Reshaping a minibinder against a cysteine hydrolase

The surface this binder covers is an exposed strand of the target, the loop that follows it, and a largely hydrophobic patch formed by neighbouring helices. The target is a cysteine hydrolase family protein from Enterobacteriaceae, possibly one domain of it, and the binder is a 65-residue miniprotein.

Target sequence: MLNQLSNISKNSALLVMDFQKIILNNFLPQESAGNVIRNTASLIAAARTAGVPVIYVSVGFRKGYPEVSKNNTIFSSIKENGIFMADNESTAIHPDVAPAENEVVIVKRRVGAFSFTELEMVLRAQGIEELILTGVTTSGVVLSTVG

Starting binder: EFRIRKLDDGSYRVEYEDDDFEVTAIVDDDQVIAIVRRKRSSRASLAEVLFFALTIPLFFFVSEQ

Backbone model:
Amino acid sequence: MLNQLSNISKNSALLVMDFQKIILNNFLPQESAGNVIRNTASLIAAARTAGVPVIYVSVGFRKGYPEVSKNNTIFSSIKENGIFMADNESTAIHPDVAPAENEVVIVKRRVGAFSFTELEMVLRAQGIEELILTGVTTSGVVLSTVG
Amino acid sequence: EFRIRKLDDGSYRVEYEDDDFEVTAIVDDDQVIAIVRRKRSSRASLAEVLFFALTIPLFFFVSEQ
């Protein structure tokens, strides 16, 4: 895996998706979570050393969930259960893979193409043509991204 | 343009290519890791490529379970 990434072009970015405490602590087996965190921390370090921008994506909502449509079943369930509030410590990105001060964090508050407008702006501004991404959990990343 | 191969550790390698995108992914239940590249001639946004890239490997991974 790391050897395959050694050929990263200068127009690449590493996208780290949904590495939040609530997900890593509650939606993965504990032995898997440790390995996933360590491997991802190593990948982030390699990207930083190679001058590859690291961009984070996470799920978070404002108090009162003003971003949530009643027509979005996934996000409506999040509102009903009171999870992924941006101010809650459990919503924070896990400290072992935390963003550096100058690294972009994009928050998913809506589903679908509209959710990707901010990401696209950053990618175009930096001239990125290749994404190396990792995300947890596999189904959770897809559901929250695709909707 | 699809290829899927089960790896020795139980994860799947998924490869996809069309006129707009190249995707290589390693997928299991816990984590998706992918490399997504937009071809120079493509007008598609890279964010749209990301959406597409996430649905294809996961769809095949789930259907193999």

At the start, the binder's fourth strand pairs with target residues E129 to G135, the turn before it meets target T138, and its helix lies across target F116, L133 and V146. Each round mutates the running best and is compared with it. All structures are computed, and every effect comes from comparing predicted interfaces, with nothing measured.

1. I4A+V36I. Binder I4, in the first strand, has no steady contact with the target, while V36, in the fourth, pairs its backbone with target L131. The double mutant outperforms the start in silico and becomes the running best. I36 keeps the pairing, A4 stays out of the interface, and binder L50 now reaches target L131. Isoleucine suits a strand and may improve the local fit, but neither mutation can be credited alone.

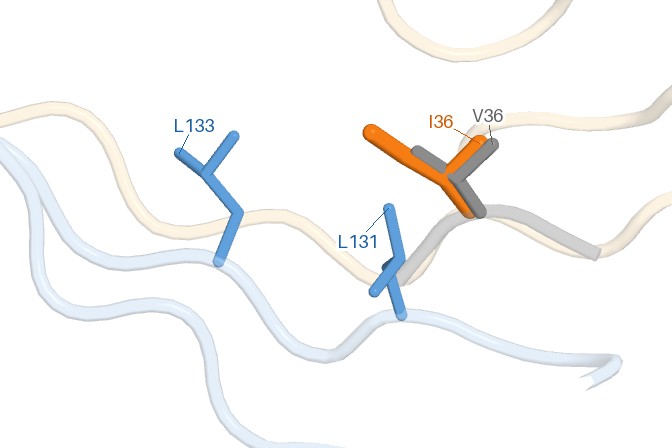
V36I beside target L131 and L133, with the old side chain gray, the new one orange and target residues blue. Each close-up shows one of several predicted models, with close polar atoms joined by dashes; some don't hold up in repeat predictions, and the text doesn't count them.

2. D28K+L46Q. Binder D28 makes a backbone hydrogen bond to target T138, and L46, early in the helix, rests against target L123 and I128 through L131. This pair comes out behind in the prediction. The pose shifts, leaving K28 against target M1 and Q46 against target E120, and other bonds to T138 go too. A polar glutamine probably suits leucine's greasy site poorly, though the disturbed turn could matter as much.

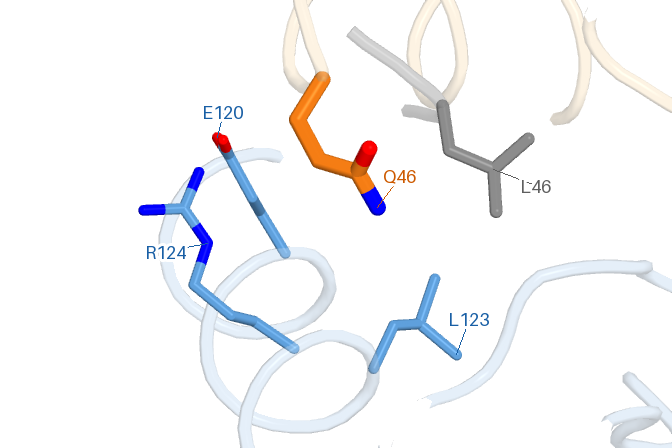
L46Q near target E120, L123 and R124, with the old binder laid onto the new pose.

3. D29Y+L46F. In the binder's turn, D29 pairs its backbone with target T138, while L46 sits on target L123 and I128 through L131. The change is predicted to be neutral and is not kept. Y29 bonds to target S139 instead, and F46 lies against target F114, E129 and L131. Phenylalanine may be tolerated because it keeps that site hydrophobic.

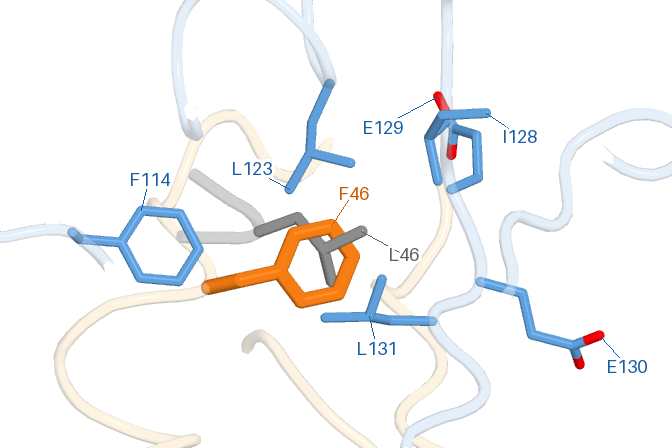
L46F among target F114, L123, I128 and L131.

4. Q31H+I36K. Binder Q31 leans on target V36 and V136 and hydrogen-bonds to target T40, T134 and T138; binder I36 pairs with target L131. The variant draws level with the running best, which stays. Although the pose shifts, H31 retains glutamine's contacts except T40, and K36 keeps the backbone pairing. Histidine seems to offer similar reach and polarity.

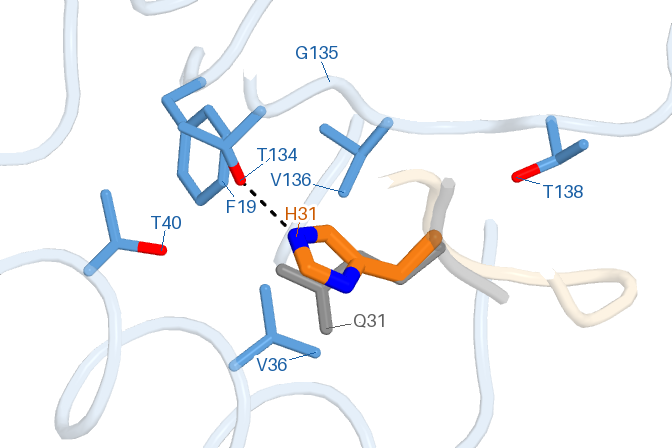
Q31H with target V36, T40, T134, V136 and T138.

5. D29E+A47V. Binder D29 holds target T138 through its backbone, and A47, on the helix, touches target F116 and E120. The pair is predicted to be beneficial, and both mutations carry forward. E29 preserves the backbone bond, V47 additionally reaches target L119, and binder R38 gains a salt bridge to target E129. Valine plausibly fills hydrophobic space that alanine leaves empty, although it is not tested alone.

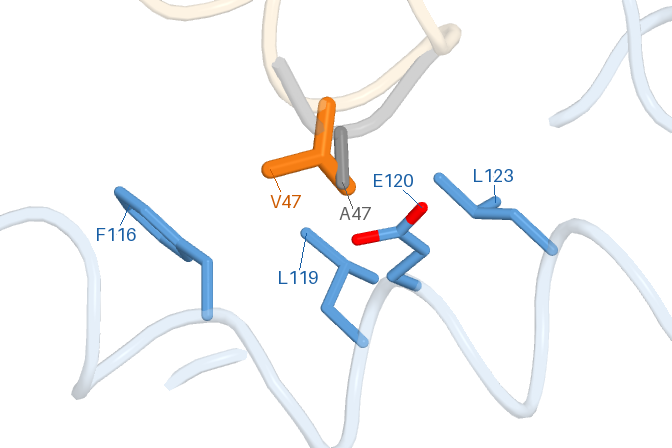
A47V beside target F116, L119, E120 and L123.

6. L50A+F51L. These neighbours on the binder's helix cover target L15 and L131, and target F116 and T145, respectively. The mutant underperforms in silico. A50 only grazes target L131 and L133, L51 keeps just F116, and the salt bridge from binder R38 disappears. Shrinking both side chains likely leaves the hydrophobic patch underfilled.

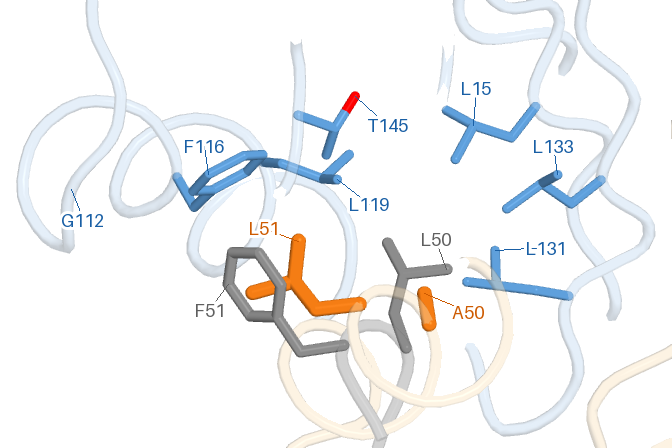
L50A and F51L facing target L15, F116, L131, L133 and T145.

7. E1S+P57I. Neither binder E1, at the start of the chain, nor P57, within the helix, touches the target steadily. The result comes out far ahead in the prediction and becomes the running best. The new residues make no steady contact either, but binder V32 gains packing on target L133 and T138, and binder L54 on target V142. Proline interrupts helical hydrogen bonding, so replacing it may help the helix settle; direct contacts cannot explain the gain or apportion it.

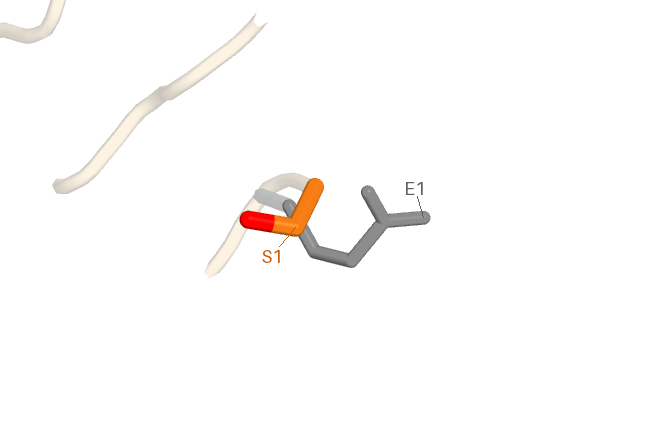
E1S, with no target residue close enough to draw.

8. R38N+L54W. Binder R38 ends the strand with a backbone bond and a salt bridge to target E129, and L54 nestles against target L133, V142 and T145. Together the mutations are predicted to be strongly deleterious. N38 keeps only the backbone bond. W54 contacts target M17, L133 and V141, while binder V32 loses much of its hold. Tryptophan may crowd the strand, compounding the loss of the charge pair.

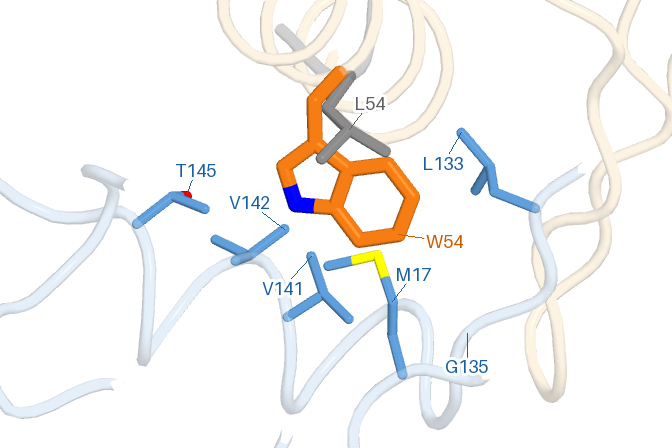
L54W among target M17, L133, V141, V142 and T145.

9. Q31N+R37V. Binder Q31 bonds to target T134 and T138, and R37 forms a salt bridge with target E130. The prediction puts this variant far behind. N31 merely brushes the target's loop, and the strand slips by one residue, so that V37 pairs with target L131 in place of binder I36. The turn loses bonds to T138 as well. Either the shorter amide or the missing salt bridge could let the strand slide.

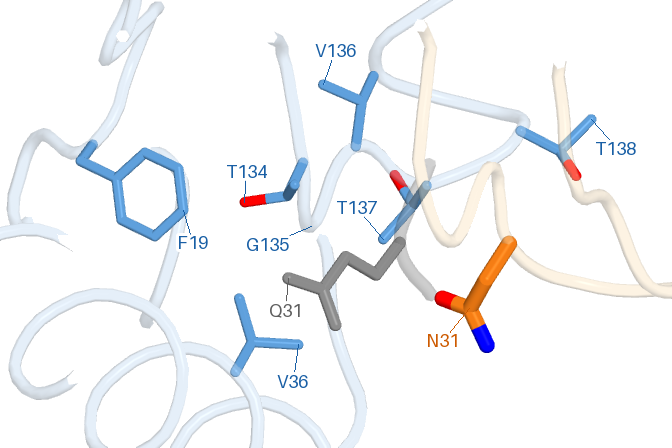
Q31N near target V36, T134, V136, T137 and T138.

10. D30F+L58F. Binder D30 touches target L28 and hydrogen-bonds to target S32, while L58, late in the helix, meets target S139, V142 and L143. In silico there is little to choose between this and the running best, which stays. F30 trades the hydrogen bond for packing on target L28, P29 and S32, and F58 keeps leucine's partners. Both sites appear to have room for a ring without rewarding it.

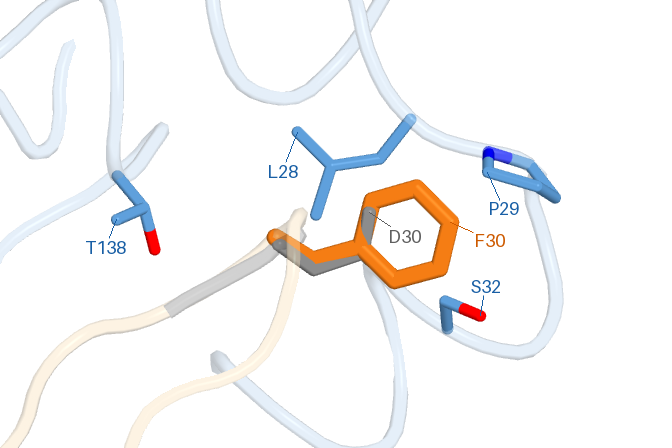
D30F against target L28, P29 and S32, with T138 also drawn.

11. D30S+L46S. Binder D30 contacts target L28 and S32, and L46 covers target L123, I128, E129 and L131. The serine pair comes out behind in the prediction. S30 makes only glancing contacts, and S46 retains L123 alone. Taken with the glutamine and phenylalanine variants, this suggests that binder position 46 needs hydrophobic bulk, though the weakened turn may contribute.

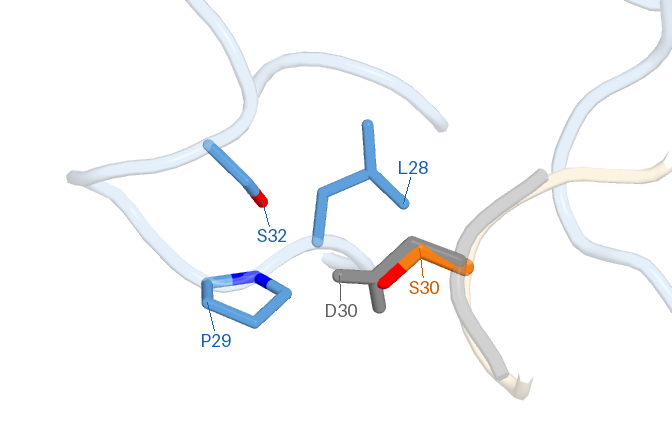
D30S near target L28, P29 and S32.

12. R37A+L50A. Binder R37 pairs its charge with target E130, and L50 lies on target L15 and L131. This design underperforms by a wide margin in silico. The strand slips as in round 9, with A37 bonded to target L131 and the turn losing bonds to T138; A50 now touches target F114. Both slips follow removal of R37, hinting that it helps set the strand's register, while the smaller helix residue probably costs packing too.

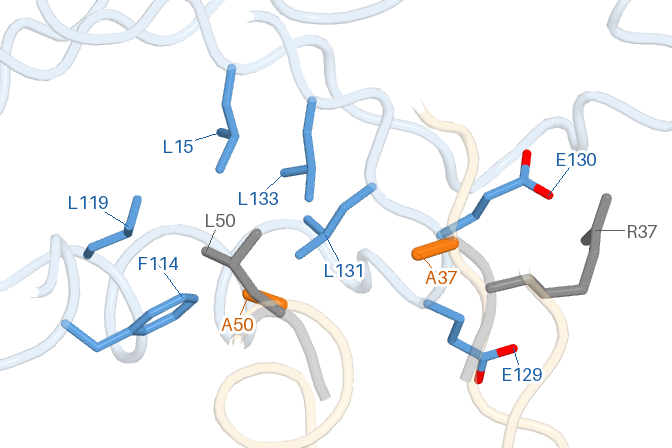
R37A and L50A with target L15, F114, E130, L131 and L133.

13. A34F+R37Q. Binder A34 pairs its backbone with target L133, and R37 makes the salt bridge to target E130. A large deleterious effect is predicted. F34 keeps the pairing and adds packing on L133, but binder V32 loses that residue and binder L50 loses target L15 and L131. Q37 hardly reaches E130. The ring may displace its neighbours, and a neutral amide cannot replace the charge pair.

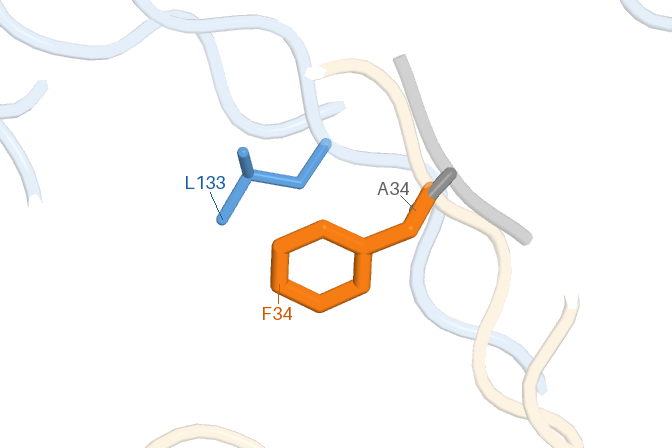
A34F beside target L133.

14. I33S+S45H. Binder I33, in the strand, only skims target L133 and T134, and S45, just before the helix, is as loosely placed by target E120 and R124. The outcome is predicted to be neutral, so neither is kept. S33 hydrogen-bonds to T134, and H45 to E120 and R124. Such polar bonds may gain little over those the same groups could make with water.

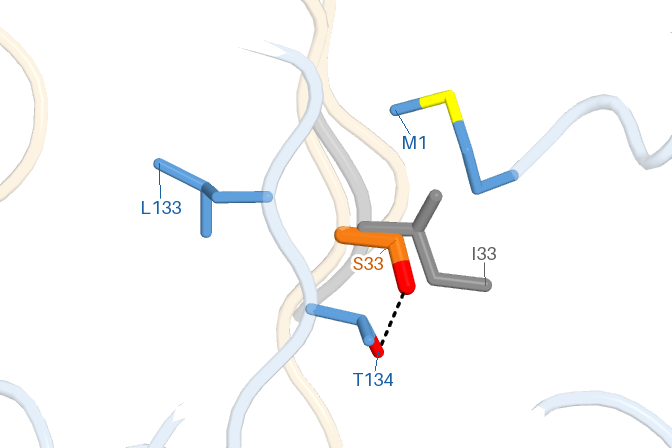
I33S near target M1, L133 and T134.

15. D28E+I36K. Binder D28 makes its backbone bond to target T138, and I36 pairs with target L131. The mutant lands far behind in the prediction. The pose shifts, E28 moves to target M1, and binder V27 and E29 also let go of T138, while K36 stays paired. Since I36K was tolerated in round 4, albeit in a different setting, suspicion falls on D28E. As with D28K, a longer side chain may upset the turn.

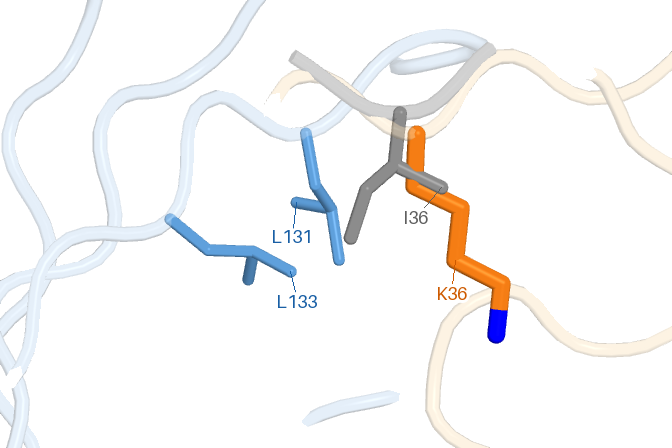
I36K beside target L131 and L133.

16. I36N+F51Y. Binder I36 pairs with target L131, and F51 spreads across target G112, A113, F116, T145 and V146. In silico, the pair underperforms badly. N36 adds a hydrogen bond to the backbone of L131, but binder R38 loses its bonds to target E129, and Y51 no longer meets G112 or A113. Asparagine is a poor strand former, and tyrosine's hydroxyl may fit badly in the hydrophobic patch; either could be responsible.

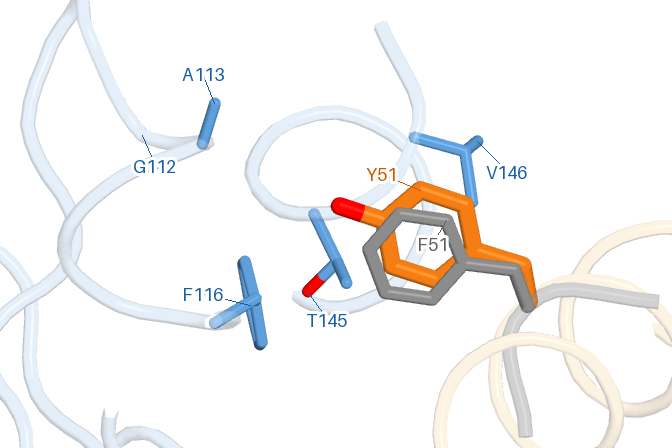
F51Y among target G112, A113, F116, T145 and V146.

17. A34M+L50E. Binder A34 is backbone-paired with target L133, and L50 sits against target L15 and L131. The combination is predicted to be strongly deleterious. M34 and E50 both press on L133, E50 keeps L131 but not L15, and binder V32 loses L133 and T138. Burying a carboxylate among leucines is likely costly, and methionine may crowd the strand much as phenylalanine seemed to.

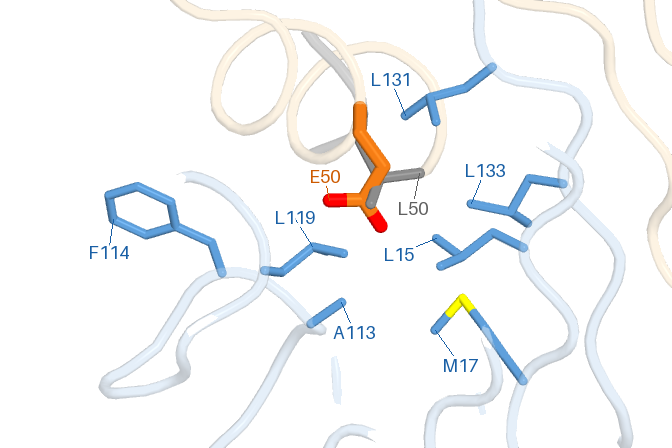
L50E among target L15, M17, F114, L131 and L133.

18. E29Q+I36Y. Binder E29 and I36 make backbone bonds to target T138 and L131, respectively. This variant comes out far behind in the prediction. Both bonds survive, and Y36 adds packing on target L131 and L133, yet binder L50 loses L131 and binder V32 loses L133 and T138. The ring may intrude on space those residues use, although the lost charge at position 29 could also count.

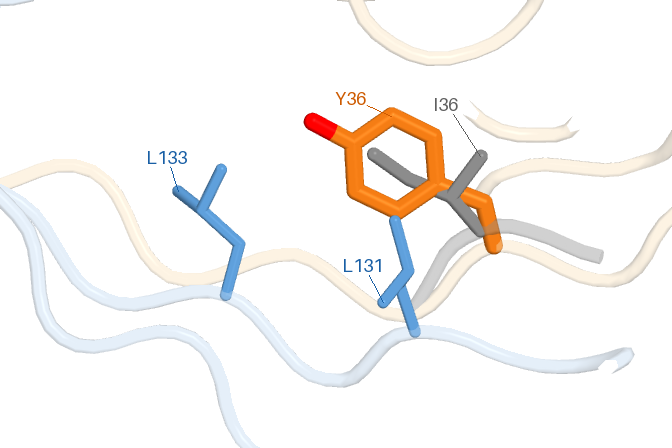
I36Y against target L131 and L133.

19. V27H+T55I. Binder V27, in the third strand, rests on target T138, and helix residue T55 lightly touches target V142 and V146. The pair underperforms in silico. H27 still meets T138 and I55 settles on V146, but binder V32 loses target L133 and binder F51 loses target T145. Larger side chains may nudge established contacts aside, though the cause is unclear.

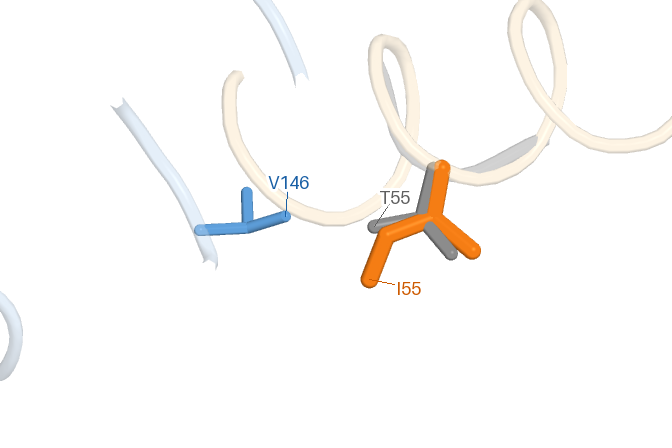
T55I beside target V146.

The overall best is the design from round 7, carrying E1S+I4A+D29E+V36I+A47V+P57I. It comes out far ahead of the start in the prediction, and its interface is modelled with confidence.

Final binder: SFRARKLDDGSYRVEYEDDDFEVTAIVDEDQVIAIIRRKRSSRASLVEVLFFALTIILFFFVSEQ

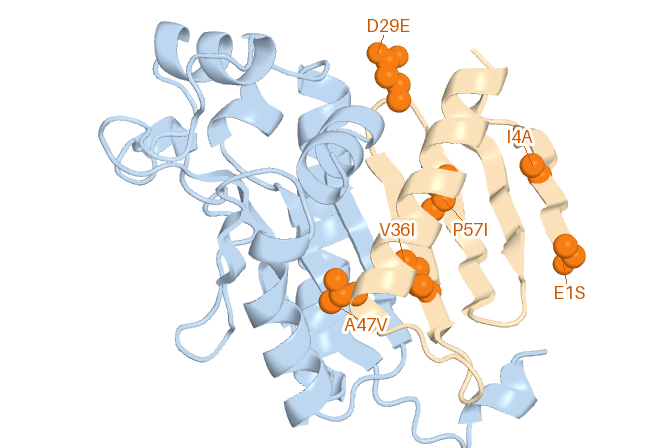
The final complex, with the target pale blue, the binder pale orange and side chains that differ from the start as orange spheres.

The predictions favor a binder that extends the target's sheet, with binder positions 32, 34, 36 and 38 pairing with target G135, L133, L131 and E129. They favor a small residue at 34, isoleucine at 36, and arginines at 37 and 38 facing target E130 and E129. At the other end of the strand, binder D28 and E29 hold target T138 through backbone bonds, and glutamine or histidine at 31 reaches target T134.

On the helix, the favored face is hydrophobic and closely fitted: leucine or phenylalanine at binder 46 and 58, valine at 47, leucine at 50 and 54, and phenylalanine at 51, with isoleucine in place of proline at 57. Because mutations came in pairs, these preferences remain inferences. The predictions discourage small or polar residues at binder 46 and 50, bulky ones at 34 and 54, aromatic bulk at 36, longer side chains at 28, and loss of either arginine. On this surface, added contacts seem to help only when they leave the strand pairing and neighbouring packing in place.